Design review of a nanobody against a PemK/MazF family toxin

The target was a PemK/MazF family toxin from a type II toxin-antitoxin system of Negativicoccus succinicivorans. The site combined a helix near its C-terminus with a loop from the middle of the chain.

Target sequence: MEIGEWEVWWAFVKFEDSSQIKRRPVLILGTGEIAIIAPLTSHEPRKGYVGEYELRSWQKVGLSKPSVIRLSKKGKINSKYLDCKIGVLPGGDIERIKIVMEFHQL

Starting nanobody (VHH, 118 residues): QVQLVETGGGLVQPGGSLKLSCAASGSTSGITDVGWYRQAPGKQRELVATMEGDVPTISEDSVKGRFTISRDNAKNTVYLQMNSLKPEDTAVYYCNALADYGTLSRYWGQGTQVTVSS

Predicted starting complex, target first:
Amino acid sequence: MEIGEWEVWWAFVKFEDSSQIKRRPVLILGTGEIAIIAPLTSHEPRKGYVGEYELRSWQKVGLSKPSVIRLSKKGKINSKYLDCKIGVLPGGDIERIKIVMEFHQL
Amino acid sequence: QVQLVETGGGLVQPGGSLKLSCAASGSTSGITDVGWYRQAPGKQRELVATMEGDVPTISEDSVKGRFTISRDNAKNTVYLQMNSLKPEDTAVYYCNALADYGTLSRYWGQGTQVTVSS
Repeated sequence: MEIGEWEVWWAFVKFEDSSQIKRRPVLILGTGEIAIIAPLTSHEPRKGYVGEYELRSWQKVGLSKPSVIRLSKKGKINSKYLDCKIGVLPGGDIERIKIVMEFHQL
Repeated sequence: QVQLVETGGGLVQPGGSLKLSCAASGSTSGITDVGWYRQAPGKQRELVATMEGDVPTISEDSVKGRFTISRDNAKNTVYLQMNSLKPEDTAVYYCNALADYGTLSRYWGQGTQVTVSS
């Protein structure tokens, strides 16, 4: 199963403040046996955190709701926990995310 | 379309304080993110602090608790309050901004020198 950078996947990840593993969308920022990911949420951007990227093209990606990518919560996951591909970010979002991550050193 | 001008640098003794200002002019309504970087002689430029909207972040561990980023929207000015200064804080300090006018663009000021020395 091939995983691409800037793809959005369903993944089984530990939910924040919980011991439970939940299925949630993630953005692939690095590939390999250990993938680098950032989680997506349909909730409002969090106050007090930078890198709450409101995804402009959530419908084009294949998401069902307006979504926020939480770039400050970037983390590692074994790629075997990636479930299925949702879609790929458009180039416009990719370039904006790169600029935001560089600016804030995320 | 955006111009950034830093002021407030200078020579200060260890333990002293400085307040840097970054005045933005031009088409300032598109500014979304602002920040301060510094570059010491012979070193790479490093991020000190940023703001996304009104959300501040101190990125450099050695300045946490000593430096504070803030802004005054009425004056289009971003501040870096620097307390308990140490010789290691000696650097050129650069203001930086992101502005969105259809394309997200990065703007730099020309810098202000801060020297911490006895």

Numbering is sequential along each chain and follows no antibody scheme. Structures and outcomes alike were computed by a model, not measured in an assay.

At the start, binder D33 and T50 lay against target F103 and H104, each hydrogen bonding to the histidine. In the binder's framework, Y37 bonded to the backbone of target F103, and L47 met target H104 and Q105. CDR2 reached the target loop from G48 to G51, while CDR3 covered target R96, I99, E102 and F103 on the helix. Each step mutated the running best, initially the starting design.

Step 1. Against the running best, T50Q was predicted to lose heavily on binding. The CDR2 threonine had rested on target F103 and H104 and hydrogen bonded to H104, whereas the variant could not be placed reliably. Glutamine also forms hydrogen bonds, but its longer side chain may have overshot a partner so close.

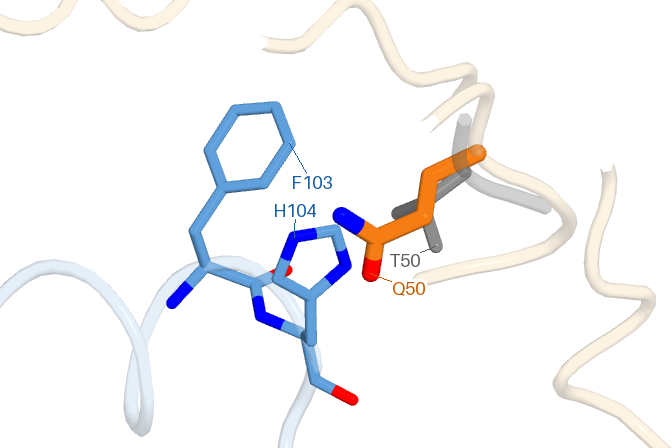
T50Q is overlaid on the earlier pose beside target F103 and H104, with the old side chain gray, the new one orange and target residues blue. Throughout, dashed lines are the polar contacts of just the one model drawn; the description keeps to bonds found in a majority of the models.

Step 2. Applied to the running best, D33T/L104E strongly disfavored predicted binding. Binder D33 had hydrogen bonded to target H104, and binder L104 had leaned on target R96 and I99. No dependable complex emerged. Threonine may have disrupted the bond, or glutamate may have suited the nonpolar I99 poorly despite the nearby arginine; the effects were not separated.

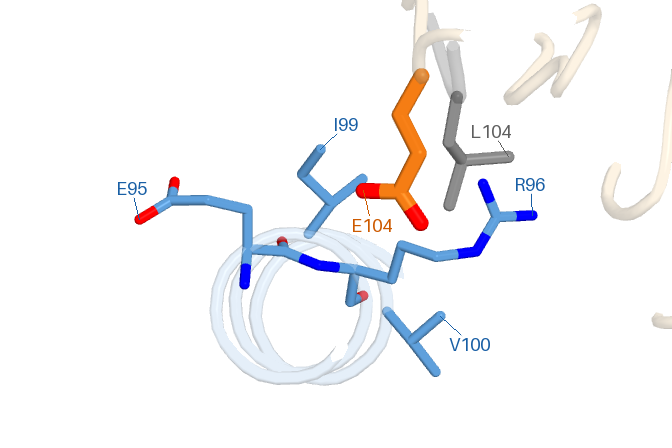
L104E is overlaid on the earlier pose with target E95, R96, I99 and V100.

Step 3. Given E52Y/G102D, the binder was expected to bind the target worse. Binder E52 had covered target V50 and bonded to the G51 backbone, while tyrosine only skimmed target Y49, V50, E52, E54 and H104. Binder D102, like the glycine, grazed target R96 and formed no salt bridge. The lost backbone bond was a plausible cost, though neither mutation was tested alone.

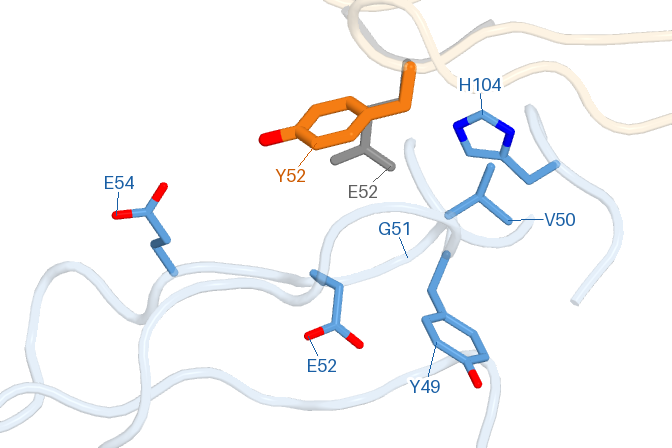
Binder E52Y is shown with target Y49, V50, G51, E52, E54 and H104.

Step 4. The R106H variant was modelled as binding far less tightly than the running best. The CDR3 arginine had formed a salt bridge with target E102 and lain against F103, and the variant's placement was uncertain. Histidine, shorter and mostly uncharged, probably lacked the reach and charge to stand in for it.

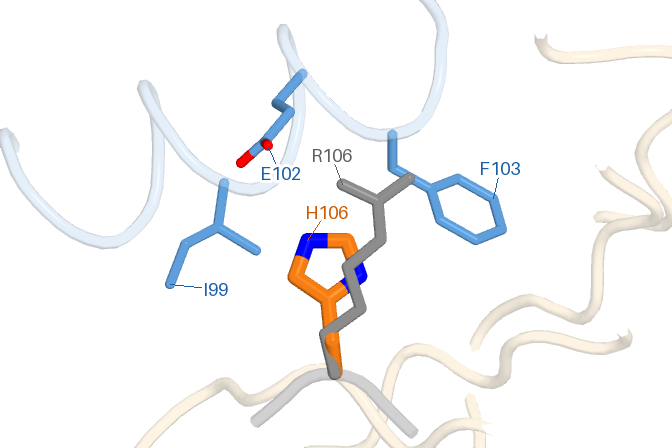
R106H is shown with target I99, E102 and F103.

Step 5. Against the running best, V34G/S59Y lost by a wide margin on predicted binding. Binder V34 and S59 had only brushed target F103 and H104, respectively, so the contacts did not explain why the variant found no clear pose. Glycine might have loosened the fold beneath CDR1, or tyrosine might have crowded the interface.

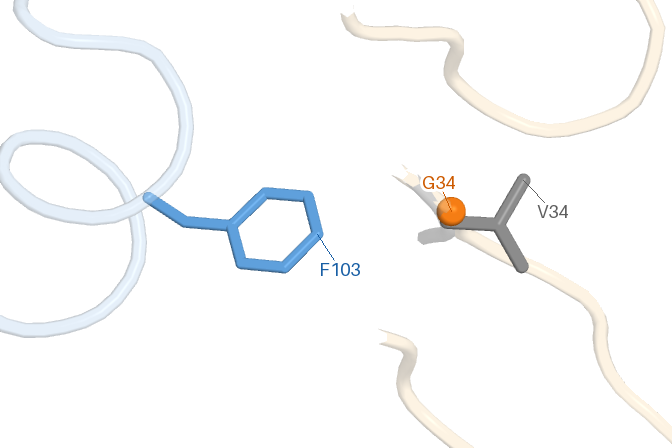
V34G is overlaid on the earlier pose near target F103.

Step 6. Applied to the running best, N96P favored predicted binding and was carried forward. Both residues sat against target F103 from the base of CDR3, so no new partner accounted for the gain. A compact side chain without asparagine's polar amide may simply have been a better neighbor for the aromatic ring.

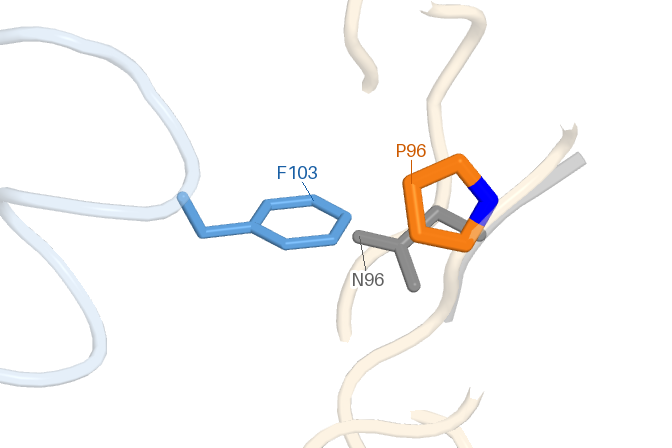
N96P is shown with target F103.

Step 7. Given D33Y, the binder was expected to bind far worse. The CDR1 aspartate had fitted against target F103 and H104 and hydrogen bonded to the latter; with tyrosine, no trustworthy arrangement was found. This single mutation suggested that the position needed a short hydrogen bond acceptor and had little room for a ring.

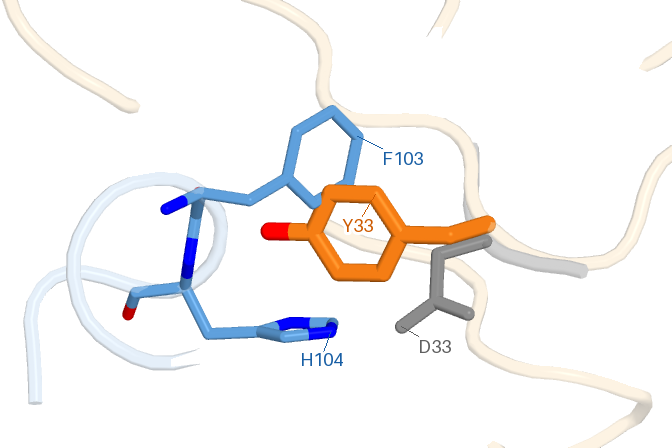
D33Y is overlaid on the earlier pose with target F103 and H104.

Step 8. The A97L/R106Q variant was predicted to bind much less tightly than the running best. Binder A97 had made only marginal contact with target F103, while binder R106 had paired with target E102. The variant's pose was unresolved. Neutral glutamine could not supply arginine's charge, but this step alone could not apportion the loss.

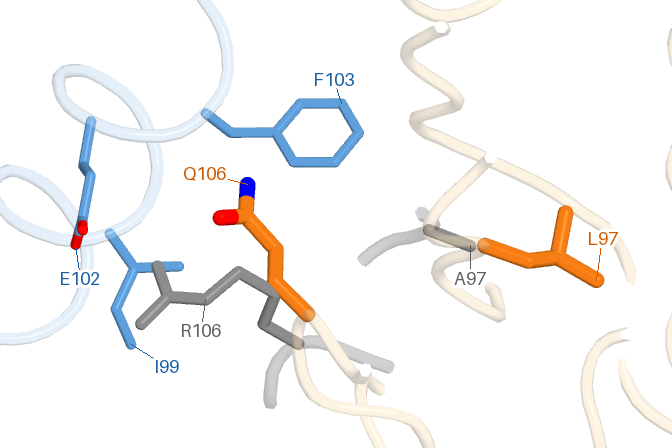
R106Q and A97L are overlaid on the earlier pose with target I99, E102 and F103.

Step 9. Against the running best, S105L roughly tied on predicted binding and was not kept. Neither serine nor leucine at this CDR3 position engaged the target consistently, so the added hydrophobic surface apparently had nothing to cover.

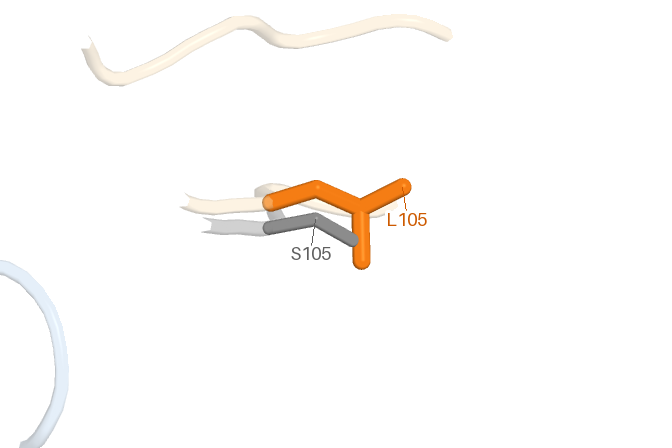
S105L is shown with no target residue close enough to draw.

Step 10. Applied to the running best, V55T/P96T favored computed binding, and both mutations were carried forward. In CDR2, V55 had rested on target G48 and Y49, whereas threonine only grazed G48. Binder T96 stayed against target F103, as proline had, and binder R106 lost its salt bridge to target E102. These thinner contacts did not explain the gain, and neither threonine could be credited alone. The salt bridge appeared dispensable in this background.

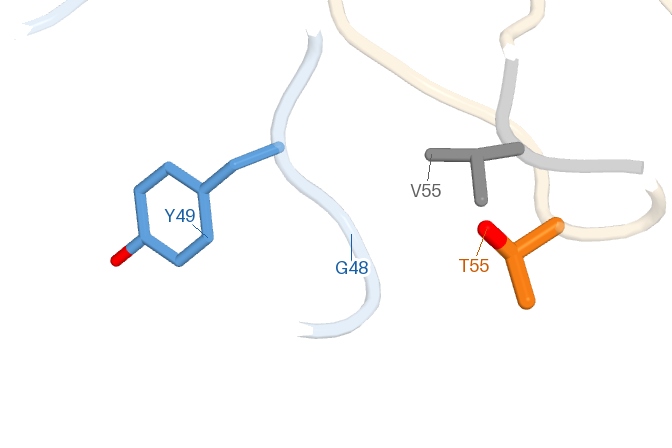
V55T is shown with target G48 and Y49.

Step 11. Given M51T/G102Q, the binder was expected to bind worse. Binder position 51 remained at the fringe of target H104. Binder G102 had by then formed a backbone hydrogen bond with target R96, which glutamine reduced to a glancing contact. Glycine's flexibility may have permitted that bond, although M51T could also have contributed to the loss. New packing of binder I58 on target V50 evidently did not compensate.

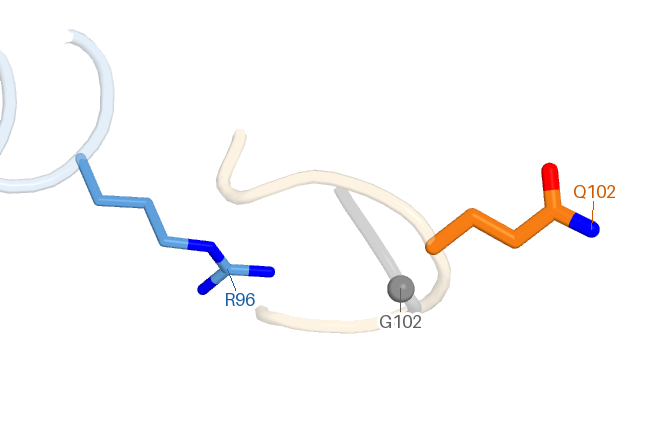
G102Q is shown with target R96.

Step 12. The V34A/T55V variant was modelled as binding less tightly than the running best. Binder V55 settled against target G48, Y49 and V50, where threonine had only skimmed G48, and binder position 34 still brushed target F103. The broader contact did not explain the loss. Alanine may have supported CDR1 less well, or the target loop may have preferred a polar neighbor.

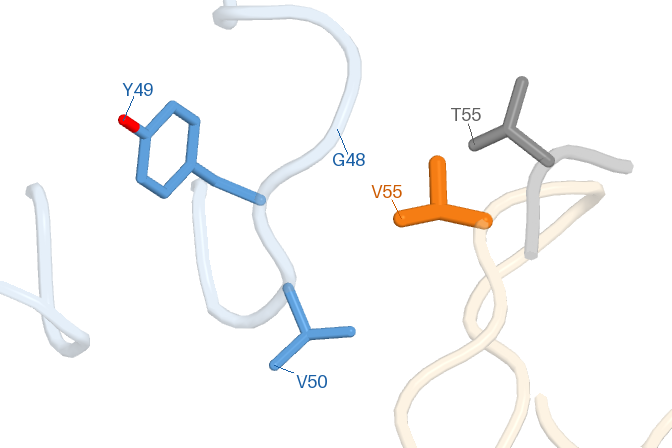
T55V is shown with target G48, Y49 and V50.

Step 13. Against the running best, I58V/A97L won on predicted binding, and both mutations were kept. Binder position 58 had no persistent target contact before or after, and position 97 still only grazed target F103. The gain may therefore have been indirect, through packing within the nanobody, and could not be assigned to either mutation. That L97 was tolerated here pointed toward R106Q as the problem in step 8, although the backgrounds differed.

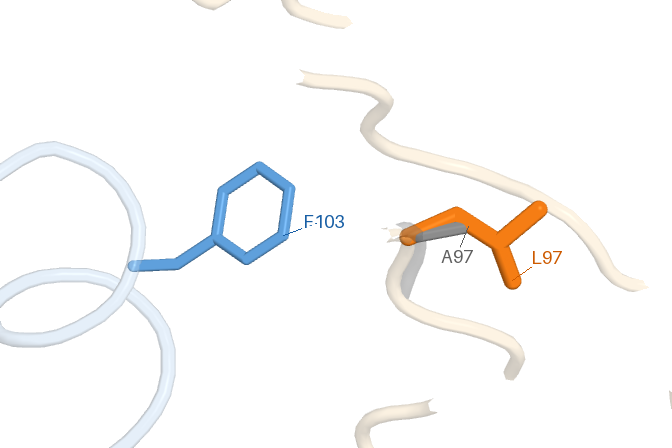
A97L is shown with target F103.

Step 14. Applied to the running best, T55V/L98G sharply disfavored predicted binding. Binder T55 had by then lain against target K47 and G48, and binder L98 had covered target I99, V100 and F103. The variant could not be positioned with confidence. Removing leucine from this hydrophobic patch was the likelier cause, though T55V had also been part of an earlier loss.

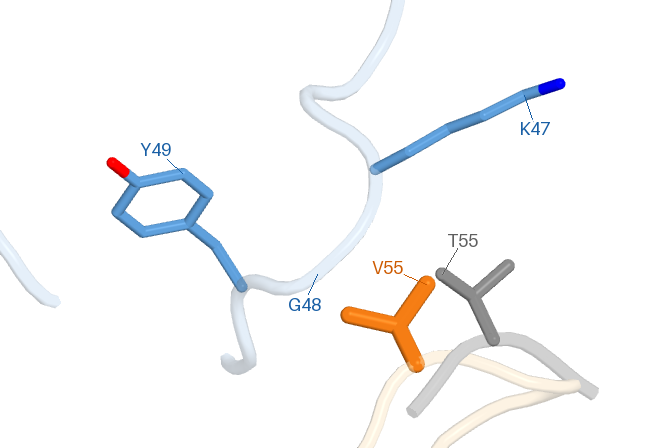
T55V is overlaid on the earlier pose with target K47, G48 and Y49.

Step 15. Given G102N/R106Y, the binder was expected to bind far worse. Binder G102 had made its backbone bond with target R96, and binder R106 had leaned on target F103; no reliable pose remained. Asparagine may have constrained the CDR3 turn, or a rigid tyrosine may have fitted poorly where the flexible arginine had lain.

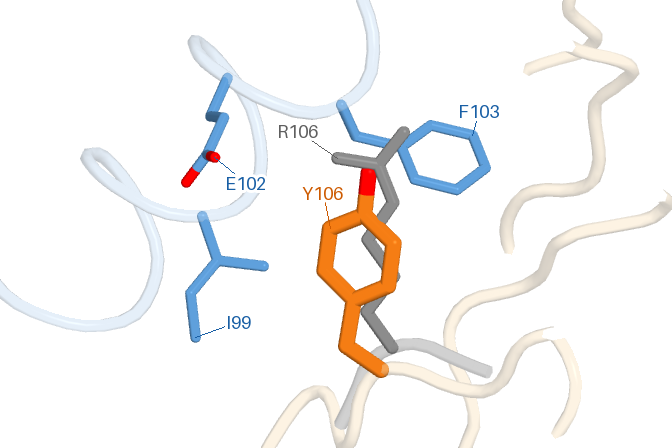
R106Y is shown with target I99, E102 and F103.

Step 16. The L97F/R106K variant was predicted to bind less tightly than the running best. Lysine kept arginine's packing on target F103, and phenylalanine stayed as peripheral to that ring as leucine, so the contacts left the loss unexplained. It was milder than in the other variants replacing binder R106, consistent with a preference for a long, positive side chain, though L97F confounded the comparison.

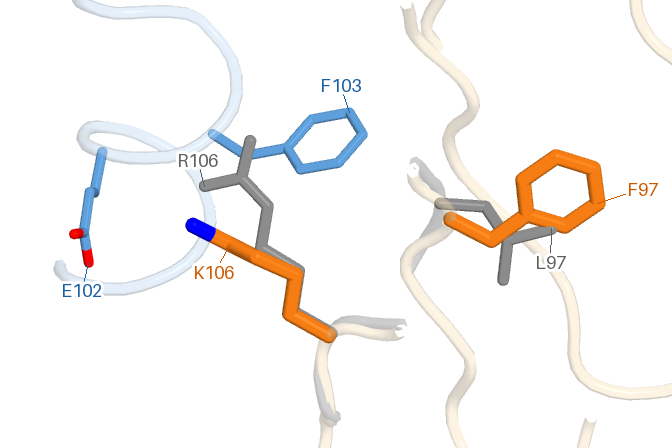
R106K and L97F are shown with target E102 and F103.

Step 17. Against the running best, M51L/L98Y was computed to lose heavily on binding. Binder M51 had scarcely reached target H104, while binder L98 had fitted against target I99, V100 and F103. The variant had no well-defined placement. With step 14, this suggested that the patch suited a medium-sized aliphatic side chain, although position 98 was never mutated alone.

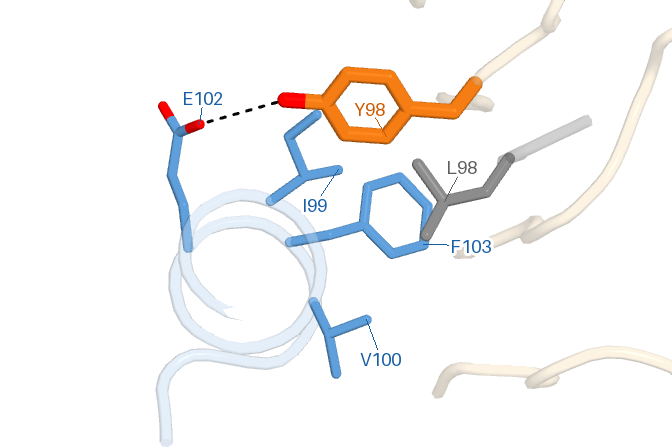
L98Y is shown with target I99, V100, E102 and F103.

Step 18. Applied to the running best, D33K strongly disfavored predicted binding. Binder D33 had still touched target F103 and hydrogen bonded to H104, and lysine left the complex uncertain. A long, positive side chain cannot accept a hydrogen bond as aspartate does, which supported the reading of step 7.

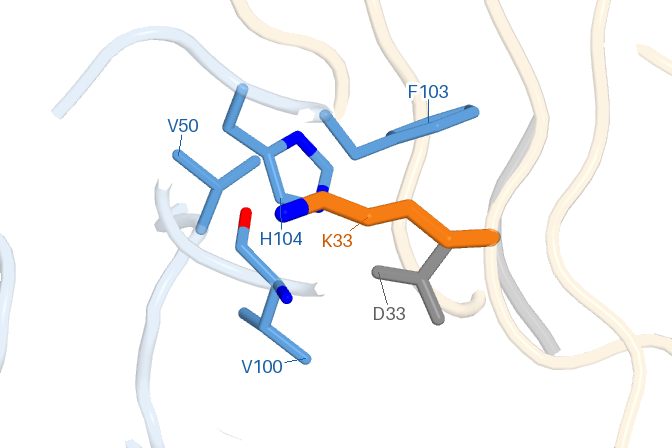
D33K is overlaid on the earlier pose with target V50, V100, F103 and H104.

The best design overall came from step 13 and carried V55T/I58V/N96T/A97L relative to the start. It was predicted to bind far better than the starting nanobody, with a confidently modelled interface.

Final sequence: QVQLVETGGGLVQPGGSLKLSCAASGSTSGITDVGWYRQAPGKQRELVATMEGDTPTVSEDSVKGRFTISRDNAKNTVYLQMNSLKPEDTAVYYCTLLADYGTLSRYWGQGTQVTVSS

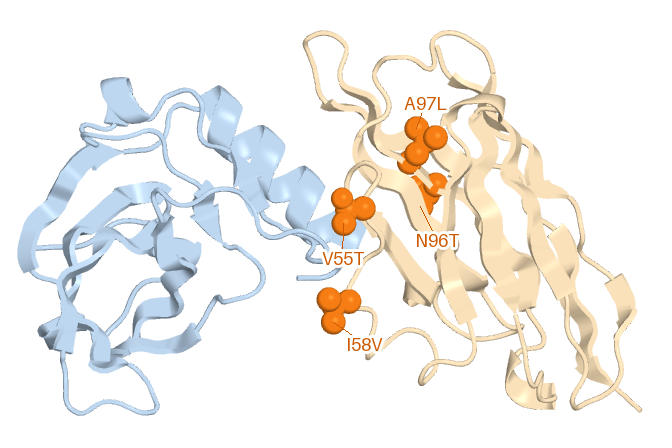
The final complex is shown with the target pale blue, the binder pale orange and the side chains that differ from the start as orange spheres.

The predictions favored a binder built around target F103 and H104. Short polar side chains at binder D33 and T50 bonded to the histidine, while compact T96, aliphatic L98 and long, positive R106 surrounded the phenylalanine. Single mutations gave the firmest support for keeping binder D33, T50 and R106. Binder E52 held the target G51 backbone, and binder G102 made a backbone bond with target R96, though both were tested only in paired mutations.

Other contacts in the final model went untested. Binder D100 formed a salt bridge with target R96, binder Y37 bonded to the target E102 and F103 backbone, binder L47 met target Q105, and binder T57 met target V50. Binder L104, against target R96 and I99, was replaced only within a losing pair.

The predicted gains came from the base of CDR3 and possibly the edge of CDR2, with T55/T96 and V58/L97 supported as pairs. The predictions argued against longer side chains at binder positions 33 and 50, against replacing R106 and, less directly, against glycine or an aromatic ring at 98 and any side chain at 102.